# Side-chain swaps in a minibinder for archaeal ThiS

The binder covers a patch of β-sheet on the archaeal thiamine biosynthesis protein ThiS, where exposed hydrophobic side chains lie among polar loops and positive charges. It is a helical minibinder of 93 residues. All structures and outcomes here are computed rather than measured, so real binding may differ.

Target sequence: MEIKIKNSTNLKELRLKREWEEELPGESTIGDLLTKLNLNKLKNEDGSLSTLVLIFKNKKSVRSTSEKLADGDEVKLIPTVSGG

Starting binder: SWRRLRRLKRRLLRMMEEAQENAGKAARGDPNALSAASIRRSRVELLRTIREMLREIRGLSPEDRVNNLHMMIAALSYSDDELEAAEAREAAQ

This is the structural model for those sequences.
């Protein structure tokens, strides 16, 4: 399947482009995408997502690494305020 | 001011983290998981925080406003999941 990725963060440590497409096997999840992007640090051990970056799929908030992807889905990364 | 917006965002982030943790407790049957009634009471403060953030973002660039709106949407979604988990647990009892 082909997934559109939009990165609205300014987090240079993620080493992501601004917009591109990723190729994934059928029945892939958000967790599988994060693994491919070398972003496993955004996955918590209980299957939830770190709040370092917020993830939206087709304009809906994603909270679990088990969220399924479909061909043509748009995934957007949104910055949070970390620190203080 | 930017300091007030930063404080509101940290508060929102803490609420999101707490909601995520509590949903996990509810799912595994932890006796310390919050009731649906308690979560509904907490939504009052969540909505108040969002209302304050909406006022504070008016002067930001279009891109920054959109990013902050996404954070507010995510916070509401985290709270909805927390509430849904609590309601499902209580319905099963």
């Amino acid at each position: 399947m082909e997934i559109k990725i939009k990165n609205s963060t300014n987090l240079k440590e993620l080493r992501l482009k601004r917009e591109w497409e990723e190729e994934l096997p059928g029945e892939s999840t958000i967790g599988d995408l994060l693994t491919k992007l070398n972003l496993n640090k955004l996955k918590n051990e209980d299957g939830s997502l770190s709040t370092l970056v917020l993830i939206f799929k087709n304009k809906k908030s994603v909270r679990s690494t088990s969220e399924k992807l479909a061909d043509g889905d748009e995934v957007k990364l949104i910055p949070t305020v970390s620190g203080g | 001011s930017w300091r007030r917006l930063r404080r509101l965002k940290r508060r929102l982030l803490r609420m999101m983290e707490e909601a995520q943790e509590n949903a996990g407790k509810a799912a595994r049957g932890d006796p310390n998981a919050l009731s649906a009634a308690s979560i509904r009471r907490s939504r009052v403060e969540l909505l108040r925080t969002i209302r304050e953030m909406l006022r504070e973002i008016r002067g930001l660039s279009p891109e920054d406003r959109v990013n902050n709106l996404h954070m507010m949407i995510a916070a509401l979604s985290y709270s909805d999941d927390e509430l849904e988990a609590a309601e499902a647990r209580e319905a099963a009892q």

The target's strands present L54, F56 and I78. From binder helix 3, H70, M71, I73 and A74 cover this patch, while Y78 and D81 meet the target loop residue R63. From helix 1, M16 rests on target L54, and L13, E17 and Q20 reach the neighboring loops.

Every swap is in the binder. Each candidate is built on and compared with the working design, the best one so far, which at first is the starting binder.

## Candidate 1: H70L + Y78L

Two rings on helix 3 become leucines: H70, which lies on target F56 and I78, and Y78, which lies against target R63. The modelled interaction gets much weaker. No reliable bound arrangement emerges, and the pair alone cannot show which swap is responsible.

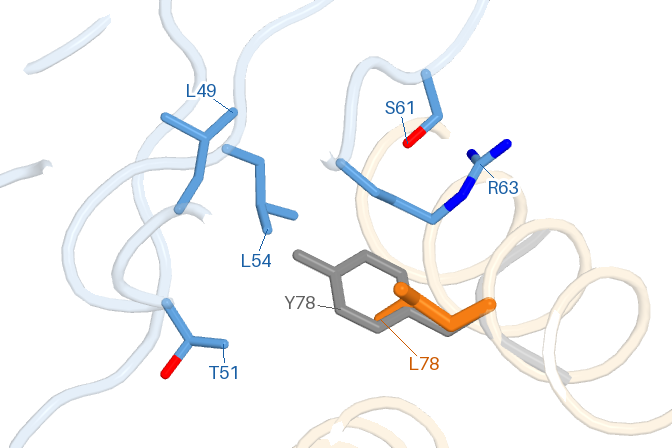
Y78L overlaid on the earlier design's pose, with the old side chain in gray, the new one in orange, and target L49, T51, L54, S61 and R63 in blue. Only one of the repeated predictions is pictured each time, with dashes for its possible hydrogen bonds; only those that persist from model to model count as bonds in the text.

## Candidate 2: M16W

On helix 1, M16 touches target L54, and tryptophan takes its place. The swap is computed to be highly unfavorable. The binder no longer has a well-defined position on the target, possibly because a rigid double ring cannot fit where a slim, flexible methionine does.

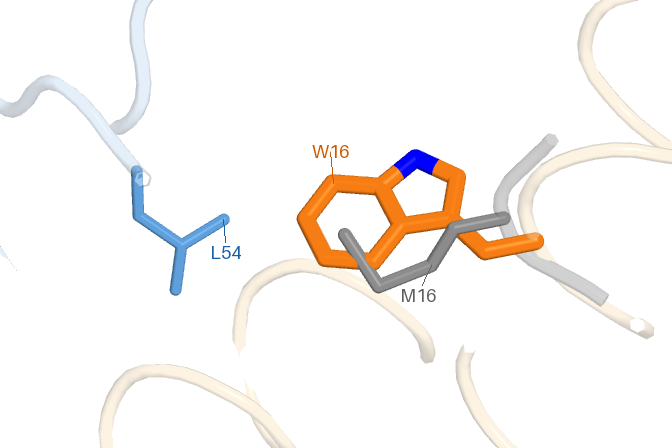
M16W beside target L54.

## Candidate 3: H70V + S77Y

Valine replaces H70 over target F56 and I78, and tyrosine replaces S77, which only grazes target S61 and R63. Together they are expected to reduce affinity sharply. The binder's placement becomes uncertain. Valine is short and poorly suited to helices, and tyrosine may crowd the target loop, so either could contribute.

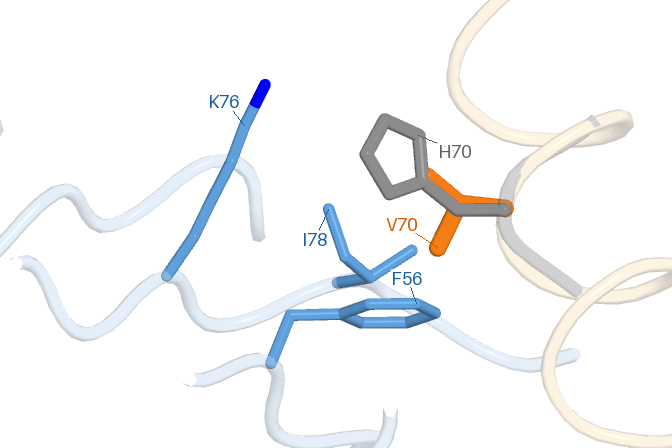
H70V overlaid on the earlier design's pose, with target F56, K76 and I78.

## Candidate 4: S77W

Here S77 changes alone, putting tryptophan where serine lightly brushes target S61 and R63. The result is a far weaker modelled interaction, with no dependable geometry for the complex. Serine's sparse contacts apparently do not imply useful room for a large ring.

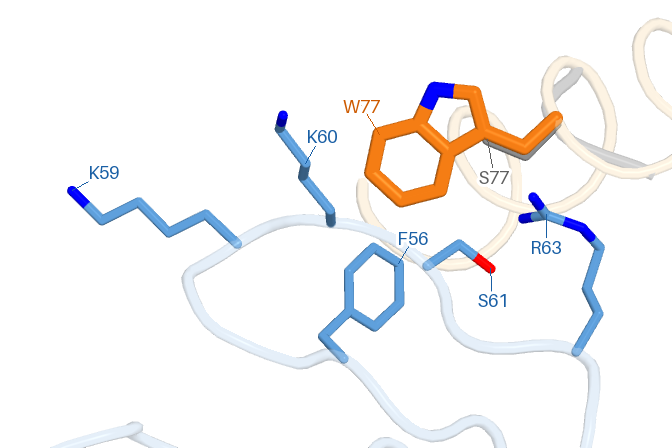
S77W overlaid on the earlier design's pose, near target F56, K59, K60, S61 and R63.

## Candidate 5: Q20H + N67L

Q20 on helix 1 leans on target S48 and hydrogen-bonds to the backbone of target L49, while N67 on helix 3 touches target P79. Changing them to histidine and leucine is computed to be very unfavorable. The prediction cannot place the binder reliably. Losing the backbone hydrogen bond is a plausible cause, though the effects of the two swaps are not separated.

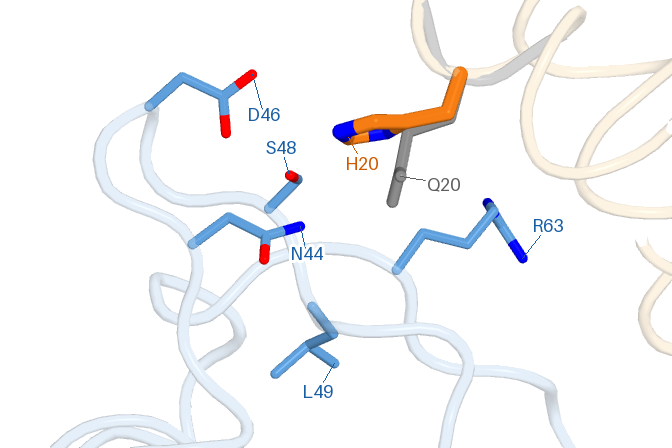
Q20H overlaid on the earlier design's pose, with target N44, D46, S48, L49 and R63.

## Candidate 6: Q20Y + D81R

Tyrosine replaces Q20 beside target S48 and L49, and arginine replaces D81, the salt-bridge partner of target R63. Expected affinity falls steeply, and the bound position is unresolved. The new arginine could repel target R63, and tyrosine may be unable to reproduce glutamine's hydrogen bond, but neither swap can be singled out.

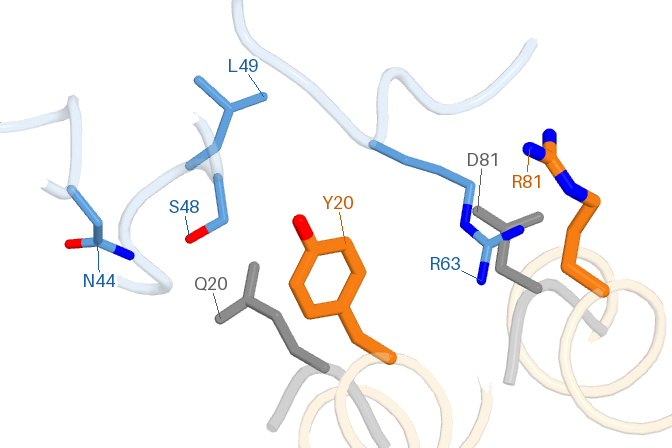
Q20Y + D81R with target N44, S48, L49 and R63.

## Candidate 7: L13A + V66E

L13 on helix 1, which sits against target T51 and T80, shrinks to alanine. V66 on helix 3, in marginal contact with target K76, becomes glutamate. The modelled interaction gets stronger, and both swaps enter the working design.

E66 forms a salt bridge with target K76, and binder N67 gains a hydrogen bond to the same lysine. A13 only skims target T80 and V81, and binder E17 loses both its hydrogen bond and its packing with target T51. The new pairing around the lysine plausibly outweighs these losses, although neither swap is tested alone.

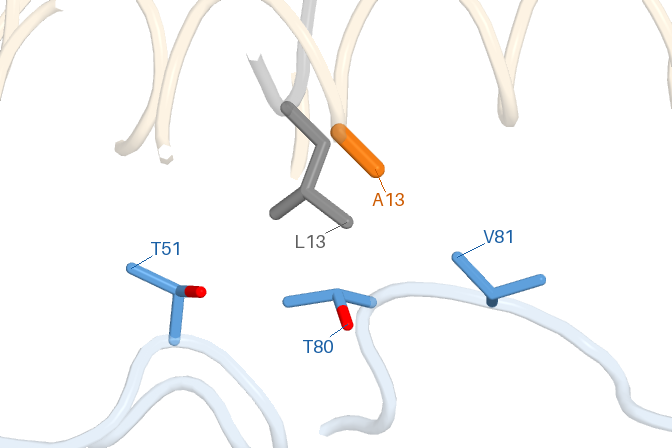
L13A with target T51, T80 and V81.

## Candidate 8: Y78L

In the updated working design, Y78 lies against both T51 and R63 of the target. Leucine here is expected to reduce affinity greatly. No trustworthy complex is predicted, which suggests that a shorter aliphatic side chain cannot span these loop residues as tyrosine does.

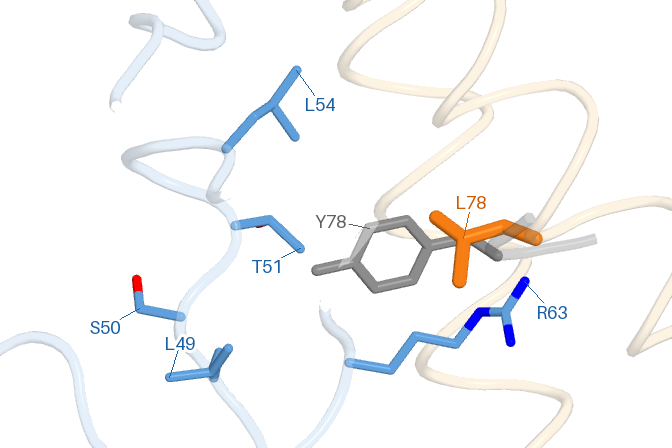
Y78L among target L49, S50, T51, L54 and R63.

## Candidate 9: S77E

S77, now resting against target R63, becomes glutamate. This is computed to be unfavorable. E77 keeps that contact and adds a salt bridge to target R63 and a hydrogen bond to target S61, but binder A74 comes away from target F56. The added polar bonds may come at the price of a poorer fit on the hydrophobic patch.

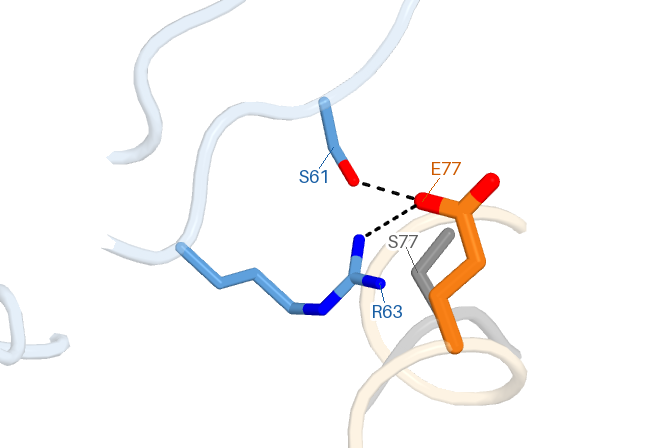
S77E with target S61 and R63.

## Candidate 10: A13N + H70D

Asparagine replaces A13, at the fringe of target T80 and V81, and aspartate replaces H70 on target F56 and I78. The modelled interaction weakens drastically, leaving the binder without a clear placement. A charge against hydrophobic residues is probably costly, and asparagine supports a helix less well than alanine, so both may play a part.

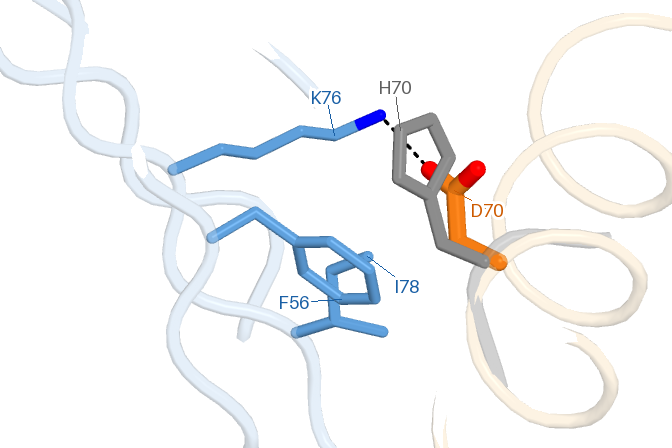
H70D with target F56, K76 and I78.

## Candidate 11: S77T

Threonine adds a methyl group to S77, next to target R63. The swap is computed to be strongly unfavorable. T77 touches both S61 and R63 of the target, so the contacts do not explain the drop. Threonine's branching near the backbone may sit poorly in this helix.

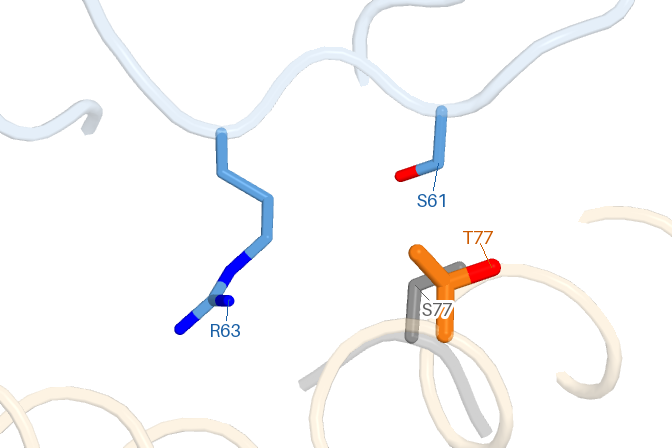
S77T with target S61 and R63.

## Candidate 12: H70L + Y78L

The double leucine swap returns, now alongside A13 and E66. It takes H70 off target F56 and I78, and Y78 off target T51 and R63. The pair is expected to reduce affinity.

L70 contacts target F56, K59 and I78, and binder N67 reaches target I78. L78 keeps target R63 but not T51. Binder A74 loses target L54, and both S77 and D81 stop packing against target R63. The setback is milder than with Y78L alone, suggesting that L70 partly offsets a loosening further along the helix.

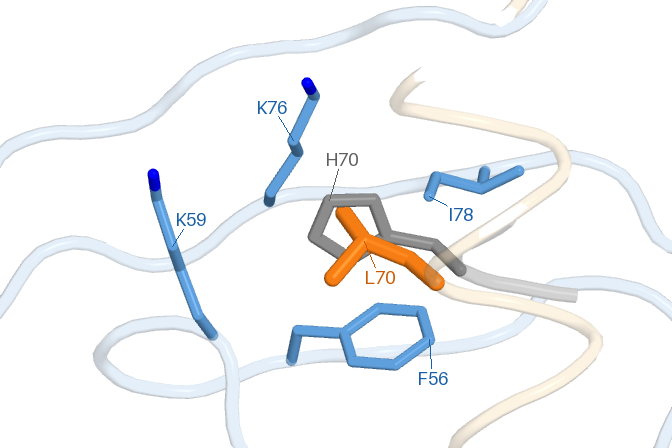
H70L with target F56, K59, K76 and I78.

## Candidate 13: H70D

Aspartate replaces H70 on target F56 and I78, this time with A13 left in place. The modelled interaction gets weaker. D70 keeps target F56 and forms a salt bridge with target K76, but gives up target I78. Binder E17 regains contact with target T51, while S77 loses target R63. A salt bridge here seems a poor trade for hydrophobic coverage.

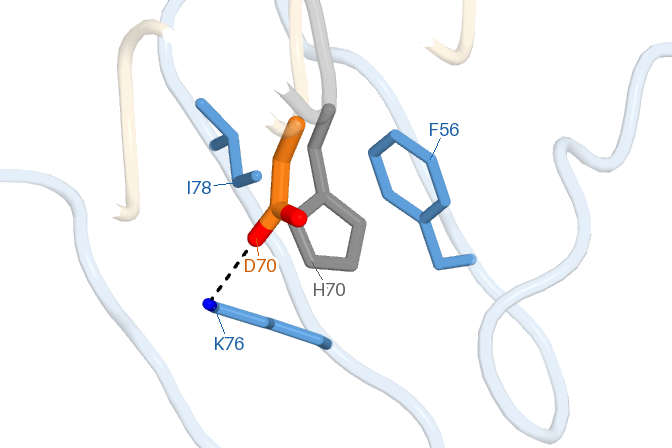
H70D beside target F56, K76 and I78.

## Candidate 14: Q20D

Q20, hydrogen-bonded to the backbone of target L49, becomes aspartate. A large loss of affinity is expected, and the prediction settles on no convincing complex. Aspartate is shorter and lacks glutamine's amide donor, so it probably cannot make the same bond. A need for that reach and geometry would also fit the histidine and tyrosine candidates.

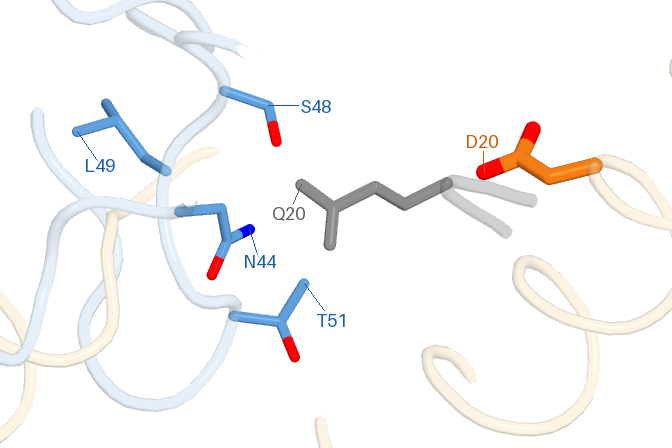
Q20D overlaid on the earlier design's pose, with target N44, S48, L49 and T51.

## Candidate 15: H70L + S77W

Leucine takes the place of H70 on target F56 and I78, and tryptophan that of S77 against target R63. The combination is computed to be unfavorable. Both new residues keep those partners and binder N67 gains target I78, but Y78 loses target R63. Tryptophan may displace the neighboring tyrosine from the arginine, consistent with its poor showing alone.

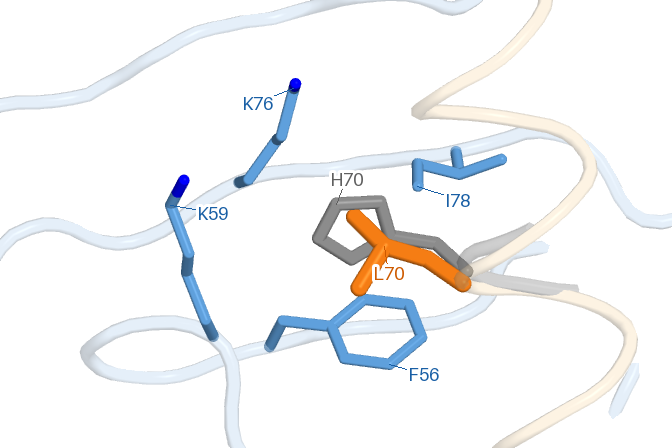
H70L near target F56, K59, K76 and I78.

## Candidate 16: Y78F

Phenylalanine removes just the hydroxyl from Y78, which contacts target T51 and R63. The modelled interaction becomes much weaker. F78 stays on target T51 but no longer meets target R63. Taken with the leucine results, this suggests that the site needs the whole tyrosine, including the reach or polarity of its hydroxyl.

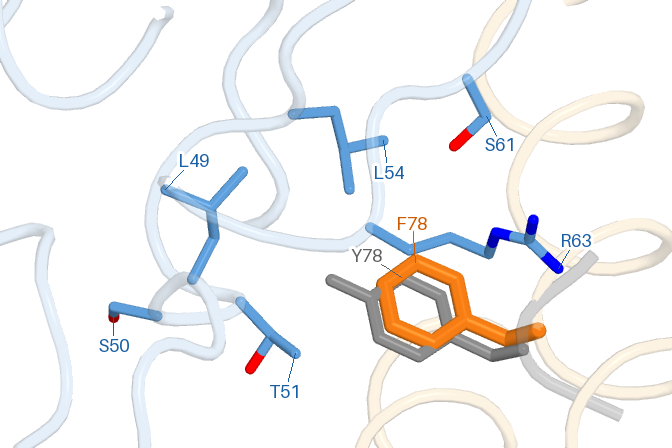
Y78F among target L49, S50, T51, L54, S61 and R63.

## Candidate 17: W2R

W2, near the beginning of helix 1, has no consistent contact with the target. Replacing it with arginine is expected to enhance affinity, and the swap joins the working design. R2 makes no lasting contact either, so the interface offers no explanation. A charged side chain may simply suit this end of the helix better.

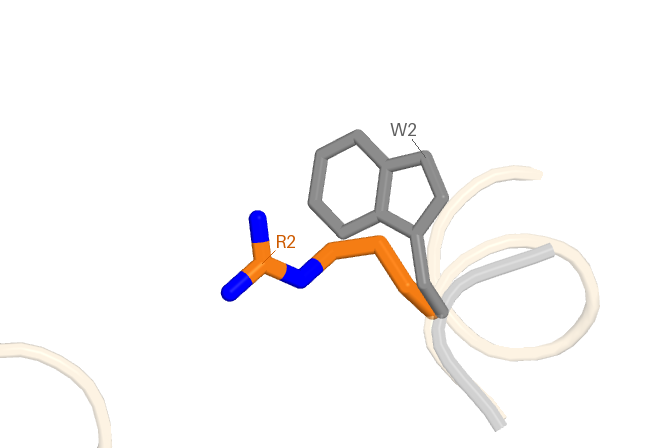
W2R, with no target residue close enough to be drawn.

## Candidate 18: H70L

H70, on target F56 and I78, becomes leucine with no accompanying swap. The change is computed to be favorable and is carried forward. L70 keeps both partners and adds target K59, while binder N67 gains contact with target I78. Leucine probably matches this nonpolar surface better than histidine or aspartate. Its earlier pairings likely suffer from Y78L and S77W, each unfavorable alone in the predictions.

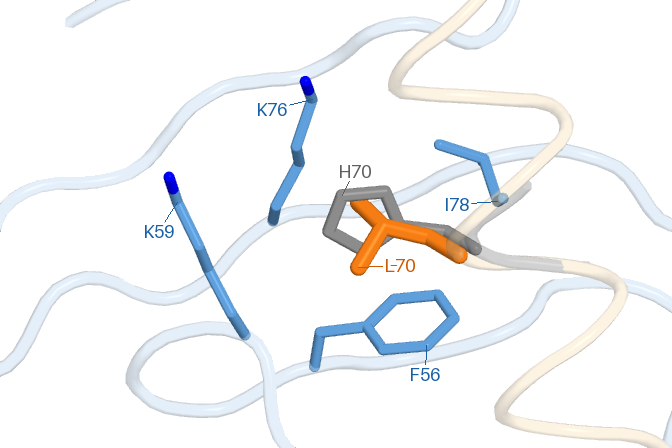
H70L against target F56, K59, K76 and I78.

## The resulting design

The best design of the series carries W2R + L13A + V66E + H70L. Its modelled interaction is far stronger than that of the starting binder, and its interface is predicted with confidence.

Final binder: SRRRLRRLKRRLARMMEEAQENAGKAARGDPNALSAASIRRSRVELLRTIREMLREIRGLSPEDRENNLLMMIAALSYSDDELEAAEAREAAQ

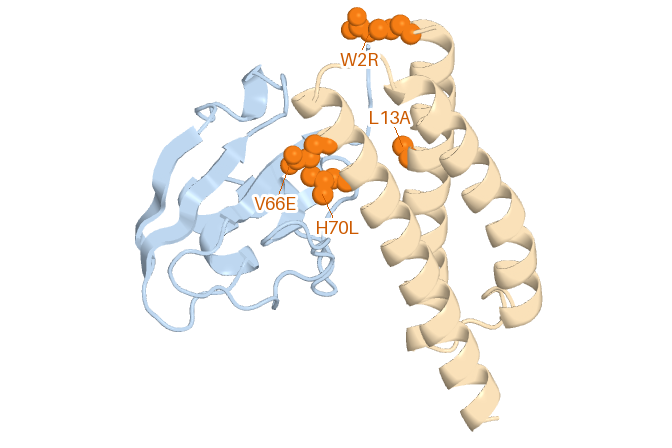
The whole final complex, with the target in pale blue, the binder in pale orange and the side chains that differ from the start as orange spheres.

## What ThiS wants from a binder

The predictions favor a nonpolar center over the target's strands. Binder M16, M71 and A74 gather on target L54, A74 also meets target F56, and leucine at binder position 70 covers target F56 and I78.

Around that center they favor specific polar partners. Binder E66 and N67 engage target K76, although the glutamate's benefit is seen only together with L13A. Glutamine at position 20 bonds to the backbone of target L49. Target R63 is met by a small serine at 77, a tyrosine at 78 and an acidic aspartate at 81. Away from the interface, arginine is preferred to tryptophan at position 2.

The predictions disfavor tryptophan at binder position 16, aspartate at 20 or 70, the larger residues tried at 77, and leucine or phenylalanine at 78. Reversing the charge at 81 is also suspect, though it appears only in a pair. An extra salt bridge is best avoided where it costs contact with the hydrophobic patch, as in the models of S77E and H70D.